# Side-chain replacements in a minibinder against DndE

The binder covered a largely helical surface of the DNA sulfur modification protein DndE from Alteromonadales, where nonpolar side chains were bordered by charged residues and short loops. The binder itself was a three-helix protein of 68 residues. All structures and binding changes described here were computational predictions, not experimental observations.

Target sequence: MLPTRGLKLPKDTEEQLRRLKLKAKITPNVASRLAFFKSVESGYRYHDSTIKLDGSLVLDKVTWLGDLTLAIDCTLTMLYPTLDSKELEKAWATHVQHGVKTMRMVKSVKDLA

Starting binder sequence: SEEEAKKLRKEVRKKYKEKILETEDEEERFKLLFQQYYESILRLRERGLGGYKPGNAEEMKKAWKELQ

Predicted complex (target, then binder):
């Protein structure tokens, strides 16, 4: 399962979330959840990665995931049953990074329909 | 196959599209989007599409019920 203590994203992912908040008025937390599931649903997959978790926002698991905590944990453990918590954080962050990149043209939540 | 996966994603997206566009409440719109993605993931898994690993799906289904 994901660590319950501070989770981090890459710095460039945080910047993209900040821009998305300005463009589409979606909070970074909600946008990260949308990005995660959009990435997983598309068929994108994490494999061993040197992704750097160098973002300045260190929020606990429930703060990032909200009401989707169980759903996201279940999805990660189903996809990556052999990864430990540290690698699962990298997998989560990789999915958020990928999903946010696919949302760069989004100006409204309706654009995701 | 990838073609089957694309078709199934389109089916699920079509199921939710009108409701997502009609809903005026942003919180409900987010919920519908999450439900759409999650249903697509569950259906792809059931078909052995999209690279999901087989296994006990009970926790995934429980999480689905909590999203309803």
């Amino acid at each position: 399962m994901l660590p319950t203590r501070g989770l981090k994203l890459p710095k460039d992912t945080e910047e993209q979330l900040r821009r998305l908040k300005l463009k589409a008025k979606i909070t970074p937390n909600v946008a990260s959840r949308l990005a995660f599931f959009k990435s997983v649903e598309s068929g994108y997959r994490y494999h061993d990665s040197t992704i750097k978790l160098d973002g300045s926002l260190v929020l606990d698991k429930v703060t990032w995931l909200g009401d989707l905590t169980l759903a996201i944990d279940c999805t990660l453990t189903m996809l990556y049953p052999t990864l430990d918590s540290k690698e699962l954080e990298k997998a989560w962050a990789t999915h958020v990074q990928h999903g946010v990149k696919t949302m760069r043209m989004v100006k409204s939540v309706k654009d995701l329909a | 196959s990838e073609e089957e996966a694309k078709k199934l994603r389109k089916e699920v997206r079509k199921k939710y599209k009108e409701k997502i566009l009609e809903t005026e409440d942003e919180e409900e719109r987010f919920k519908l989007l999450f439900q759409q993605y999650y249903e697509s993931i569950l259906r792809l898994r059931e078909r052995g599409l999209g690279g999901y690993k087989p296994g006990n799906a009970e926790e995934m289904k429980k999480a689905w019920k909590e999203l309803q």

Each candidate was made from, and compared with, the working design, meaning the best one up to that point.

## The binder's loop and neighboring helices

Y52F altered a loop tyrosine that lay against target Val40, Arg45, Met78 and Leu79 and hydrogen-bonded to Arg45 and the Val40 backbone. With it applied, predicted binding was enhanced, and the candidate became the working design. Phenylalanine gave up the hydrogen bonds but kept Val40, Met78 and Leu79, suggesting that this greasy site suited a ring without a hydroxyl.

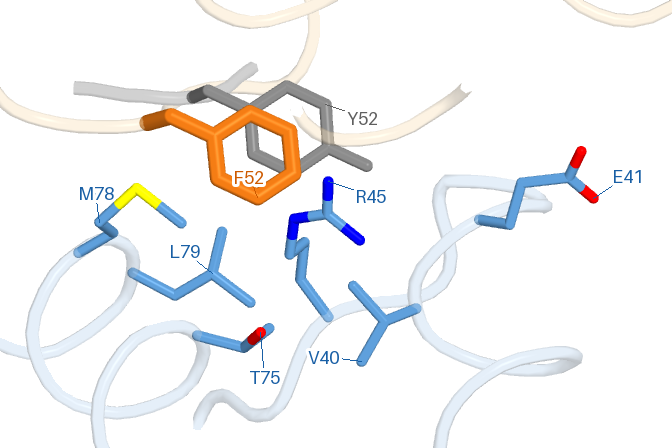
Y52F near target Val40, Arg45, Met78 and Leu79, with the old side chain gray, the new one orange and target residues blue. Only one of the repeated predictions is pictured each time, with dashes for its possible hydrogen bonds; the text follows the consensus of the predictions, so the two can differ.

I41F enlarged a helix 2 residue that rested on target Phe37 and Val40. Predicted affinity went down. The ring also reached Glu41 and Thr75, but may have been too bulky for the space.

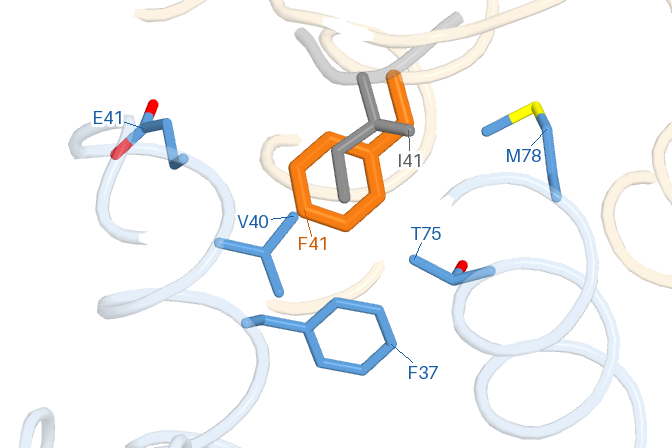
I41F near target Phe37, Val40, Glu41 and Thr75.

E59S shortened a helix 3 glutamate that only grazed target Leu70 and Cys74. The modelled binder ended up binding about as well as before, and serine remained just as peripheral.

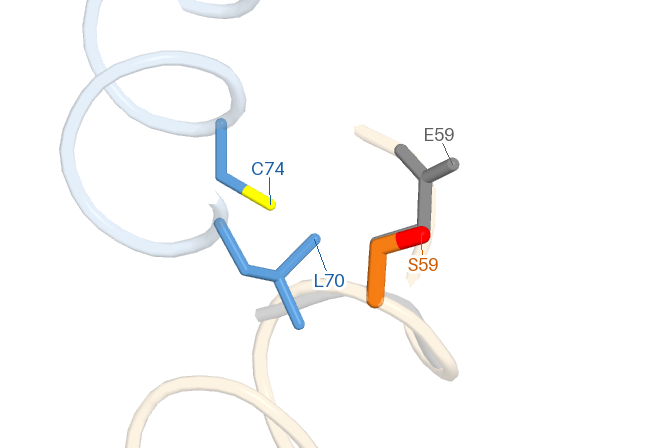
E59S beside target Leu70 and Cys74.

## Helix 2 and its surroundings

F30M replaced a ring that met target Ile26, Val30, Leu34 and Val109. It left predicted binding essentially unchanged. Methionine lost Leu34 but kept the others, so a ring appeared unnecessary.

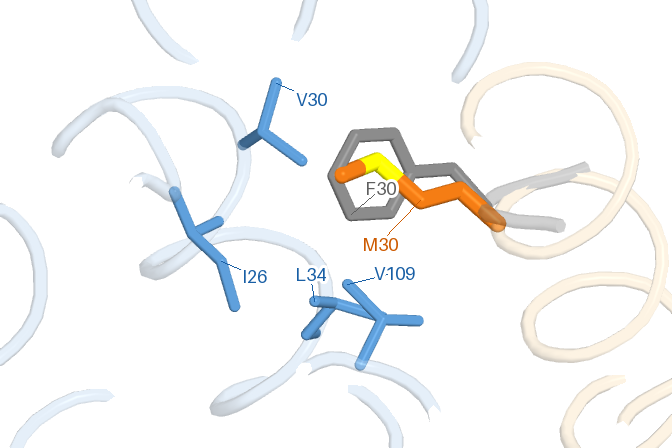
F30M among target Ile26, Val30, Leu34 and Val109.

Y37W changed a tyrosine lying against target Phe37, Lys38 and Glu41. It greatly impaired computed binding. Tryptophan gained Leu34, Leu112 and a hydrogen bond to Glu41 but left Lys38, while binder Leu21 lost target Ala113. The larger ring may have disturbed how the helices sat.

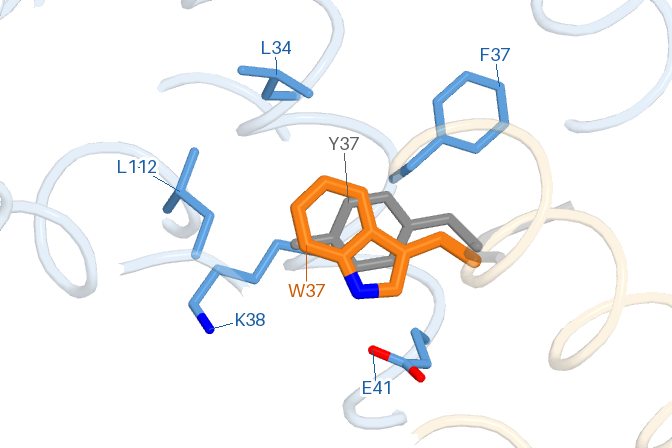
Y37W among target Leu34, Phe37, Lys38, Glu41 and Leu112.

L33V shortened a leucine touching target Leu34 and Leu112. With this replacement, predicted binding was reduced. Both contacts persisted, and binder Gln36 gained a hydrogen bond to the target's Leu112 backbone, so the contacts did not explain the loss. Valine's shorter reach or poorer helix propensity may have mattered.

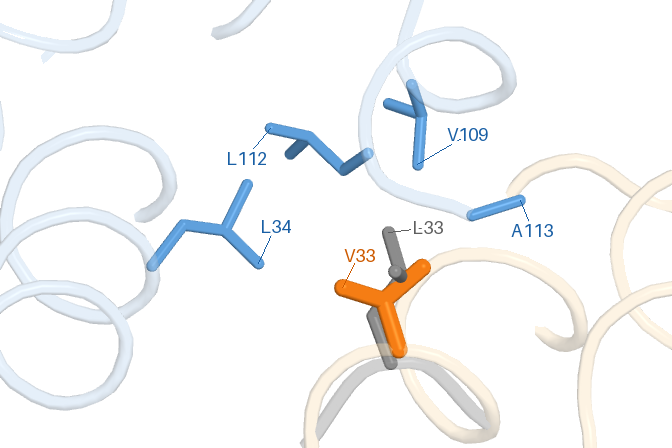
L33V near target Leu34 and Leu112.

F30A+R45K removed the ring on the target's Ile26, Val30, Leu34 and Val109 patch and exchanged an arginine resting on target Met78. Predicted affinity stayed about the same. Lysine kept Met78 while alanine made only faint contact, suggesting that the patch contributed little.

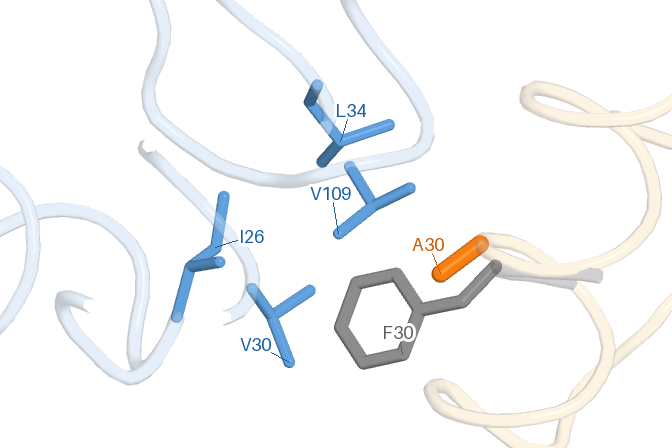
F30A near target Ile26, Val30, Leu34 and Val109.

## The flanks and center of the interface

M60I+E66F altered two helix 3 residues, a methionine on target Met78 and a glutamate that brushed Asp67 and Leu70. The binder was predicted to bind much as before. Isoleucine added Cys74 and phenylalanine settled on Leu70, but binder Tyr38 lost target Phe37, perhaps offsetting such gains.

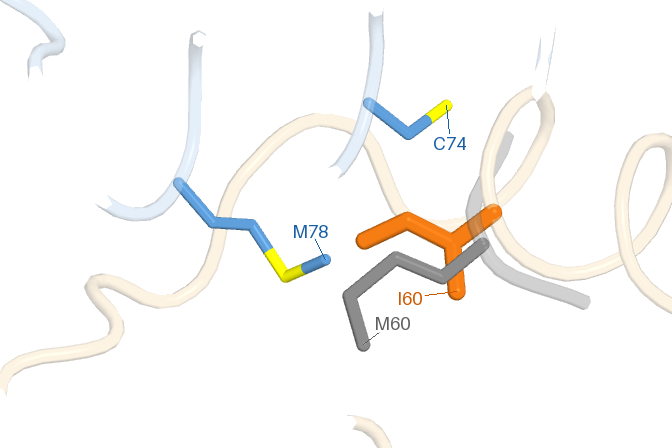
M60I beside target Cys74 and Met78.

Y38M+K53I replaced a helix 2 tyrosine on target Phe37 and Ala71, and a loop lysine that touched Met78 and Pro81 and shared a backbone hydrogen bond with Met78. The pair weakened predicted binding. Both new residues kept those contacts, which left the decline unexplained and attributable to neither alone.

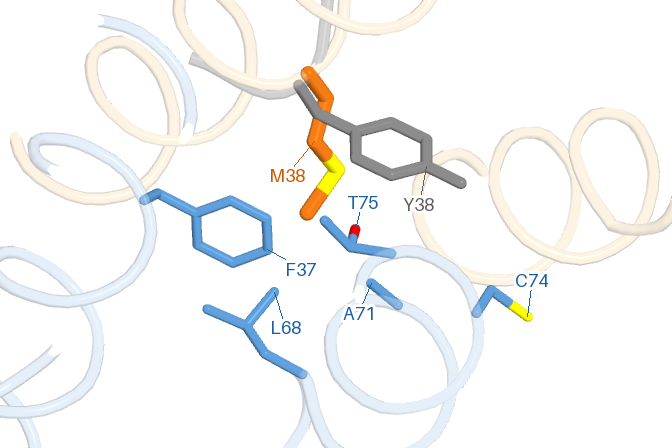
Y38M near target Phe37 and Ala71.

R9K+E26R changed a helix 1 arginine that touched target Glu41 and Ser42 and hydrogen-bonded to the Glu41 backbone, plus a helix 2 glutamate near Val109. Computed binding hardly moved. Lysine kept Glu41 but lost Ser42. The new arginine bonded to the target backbone at Ala24 and Lys25, without evident net benefit.

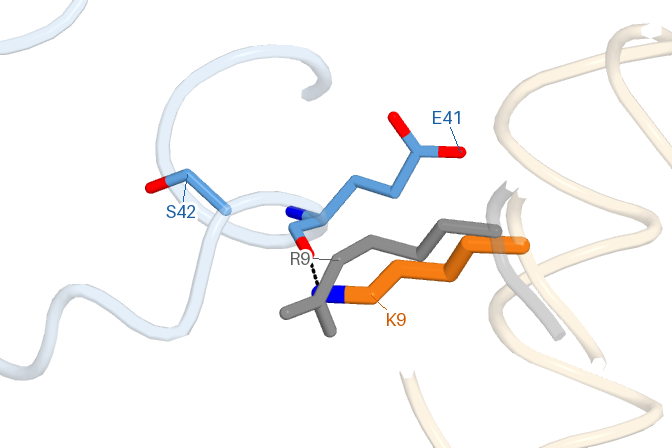
R9K beside target Glu41 and Ser42.

F34Y added a hydroxyl to a helix 2 ring contacting target Arg33, Leu34, Phe37 and Leu68. With it in place, predicted binding was maintained. Tyrosine kept all but Phe37, so the site apparently tolerated either ring.

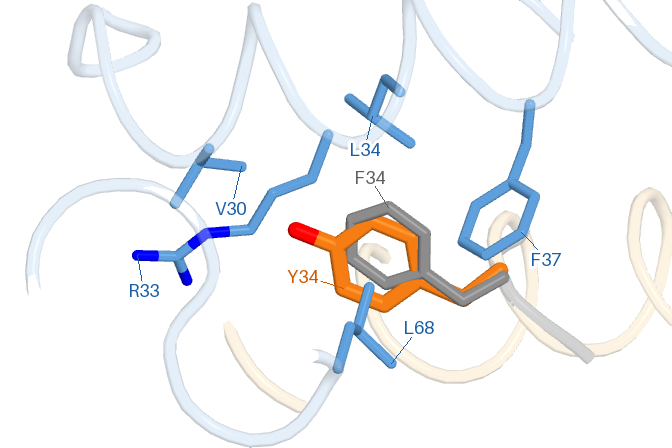
F34Y among target Arg33, Leu34, Phe37 and Leu68.

R45P+K53F replaced the binder's helix 2 arginine on target Met78 and its loop lysine on Met78 and Pro81. Predicted affinity fell steeply. Proline made no lasting contact, position 53 lost its backbone hydrogen bond, and binder Phe52 left target Val40 and Leu79. Proline may have distorted the helix and adjoining loop, although neither replacement was tested alone.

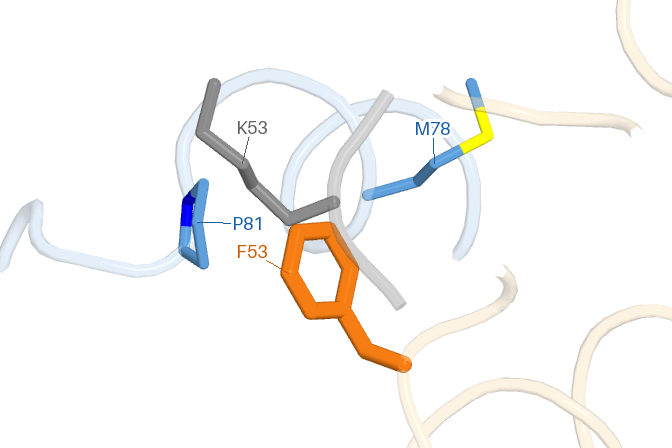
K53F near target Met78 and Pro81, with the old binder laid onto the new pose.

Y37F removed the hydroxyl from the ring against target Phe37, Lys38 and Glu41. In the model, the binder bound about as well as before. The same contacts remained, suggesting that ring size mattered more than the hydroxyl.

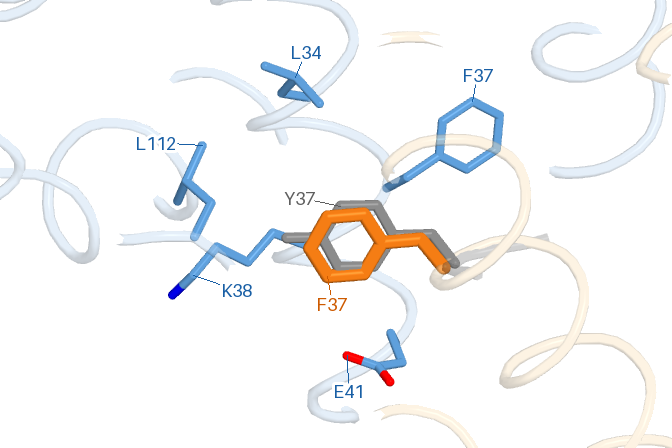
Y37F near target Phe37, Lys38 and Glu41.

F30Y+E59Q altered the ring on target Ile26, Val30, Leu34 and Val109, and the glutamate skimming Leu70 and Cys74. It made little difference to predicted binding. Tyrosine kept the ring's contacts and glutamine rested on Cys74, consistent with the earlier tolerance at both positions.

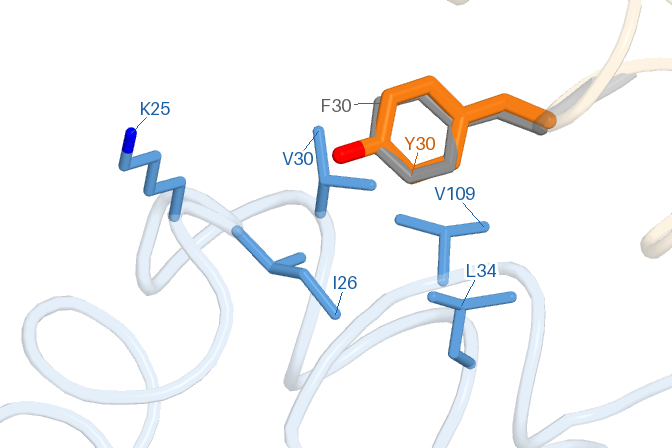
F30Y among target Ile26, Val30, Leu34 and Val109.

## The target's C-terminus and the helical core

Q36R+N56D changed a helix 2 glutamine and a loop asparagine, neither in steady contact with the target. The pair improved computed binding and was carried forward into the working design. Arg36 hydrogen-bonded to the target's Leu112 backbone, while Asp56 made no lasting contact. Binder Arg13 also gained a bond to the Ala113 backbone, and binder Phe34 reached target Val30. Arginine's reach and positive charge plausibly suited the target's C-terminus, but the two replacements were not separated.

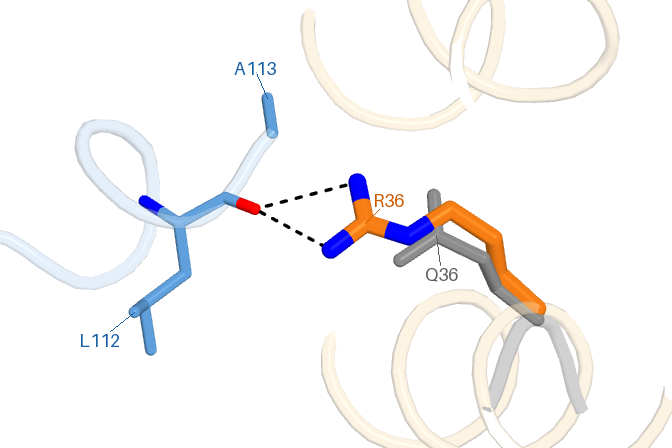
Q36R beside target Leu112 and Ala113.

I20K+E66D replaced a helix 1 isoleucine on target Ala113 and a helix 3 glutamate that now touched Leu70. With both applied, predicted binding was sharply reduced. The complex could not be modelled reliably, so new contacts were unknown. A charge at a nonpolar position, or aspartate's weak helix propensity, might have been responsible.

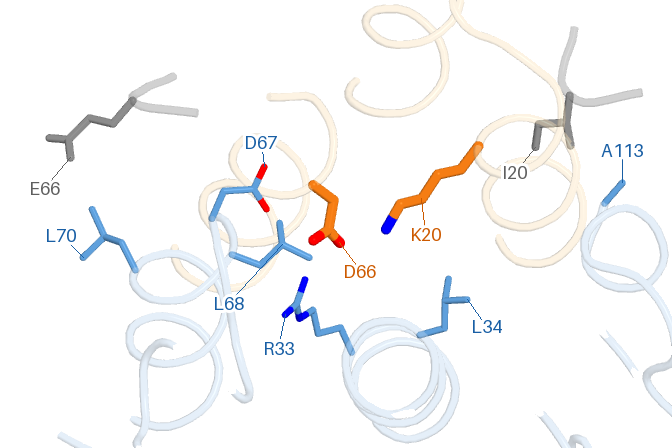
I20K+E66D near target Leu70 and Ala113, with the variant laid onto the earlier design's pose.

R9L+I41Y exchanged the arginine bonded to the target backbone at Glu41 and Ser42, and the isoleucine on Phe37, Val40 and Glu41. Predicted affinity dropped markedly. Leucine only grazed Glu41, tyrosine lay on Met78 instead of the isoleucine's partners, and other helix 2 contacts shifted. Lost hydrogen bonds and excess bulk could both have contributed.

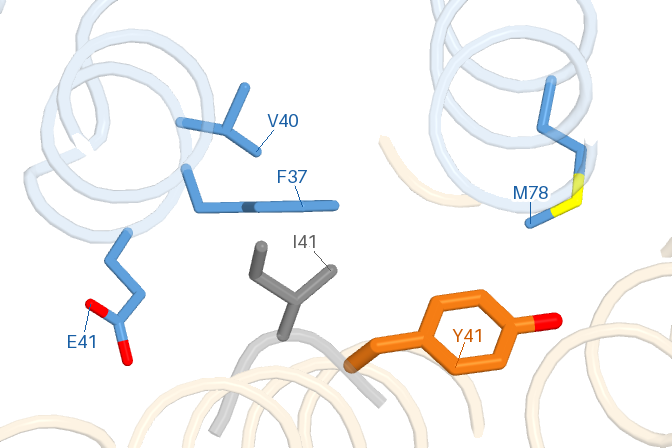
I41Y near target Phe37, Val40, Glu41 and Met78.

R13L removed a helix 1 arginine that touched target Ala113 and hydrogen-bonded to the backbone there and at Leu112. The binder ended up with similar predicted affinity. Leucine made no stable contact, so those bonds appeared dispensable.

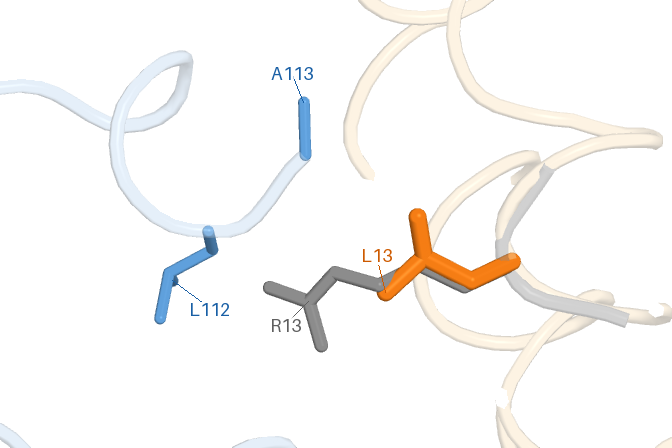
R13L near target Leu112 and Ala113.

R13K+I41P changed that same arginine and the isoleucine on target Phe37, Val40 and Glu41. It severely weakened predicted binding. Lysine merely brushed Glu41, proline only approached Thr75, and binder Arg9 lost target Ser42. Since position 13 had tolerated leucine, a helix disrupted by proline was the likelier cause, though it was not isolated.

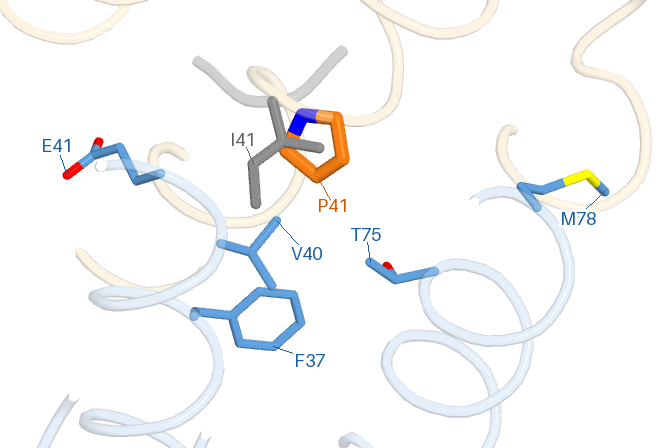
I41P near target Phe37, Val40, Glu41 and Thr75.

## The resulting interface

The best design carried Y52F+Q36R+N56D. It was predicted to bind far better than the starting design, with a confidently modelled interface.

Final binder sequence: SEEEAKKLRKEVRKKYKEKILETEDEEERFKLLFQRYYESILRLRERGLGGFKPGDAEEMKKAWKELQ

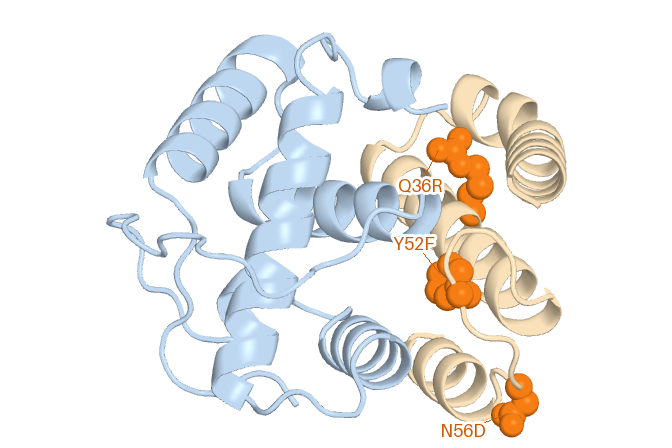
The final complex, with the target pale blue, the binder pale orange and side chains differing from the start as orange spheres.

The predictions favored a closely fitted nonpolar center. On the binder, that meant isoleucine at 41 against target Phe37 and Val40, tyrosine or phenylalanine at 37 along target Phe37, Lys38 and Glu41, and leucine rather than valine at 33 against target Leu34 and Leu112. At 52, phenylalanine was preferred to tyrosine against target Val40, Met78 and Leu79, and either ring served at 34.

At the edges, the predictions favored binder Arg36 by the target's C-terminus, together with Asp56. They also supported keeping Ile20, Tyr38, Lys53 and a basic residue at 9 and 45, although that evidence came only from paired replacements. Binder positions 13, 30 and 59 were permissive. The changes to avoid were tryptophan at 37, aromatic rings at 41 and, on paired evidence, proline within helix 2 and the I20K+E66D combination. Extra contacts alone did not reliably raise predicted affinity.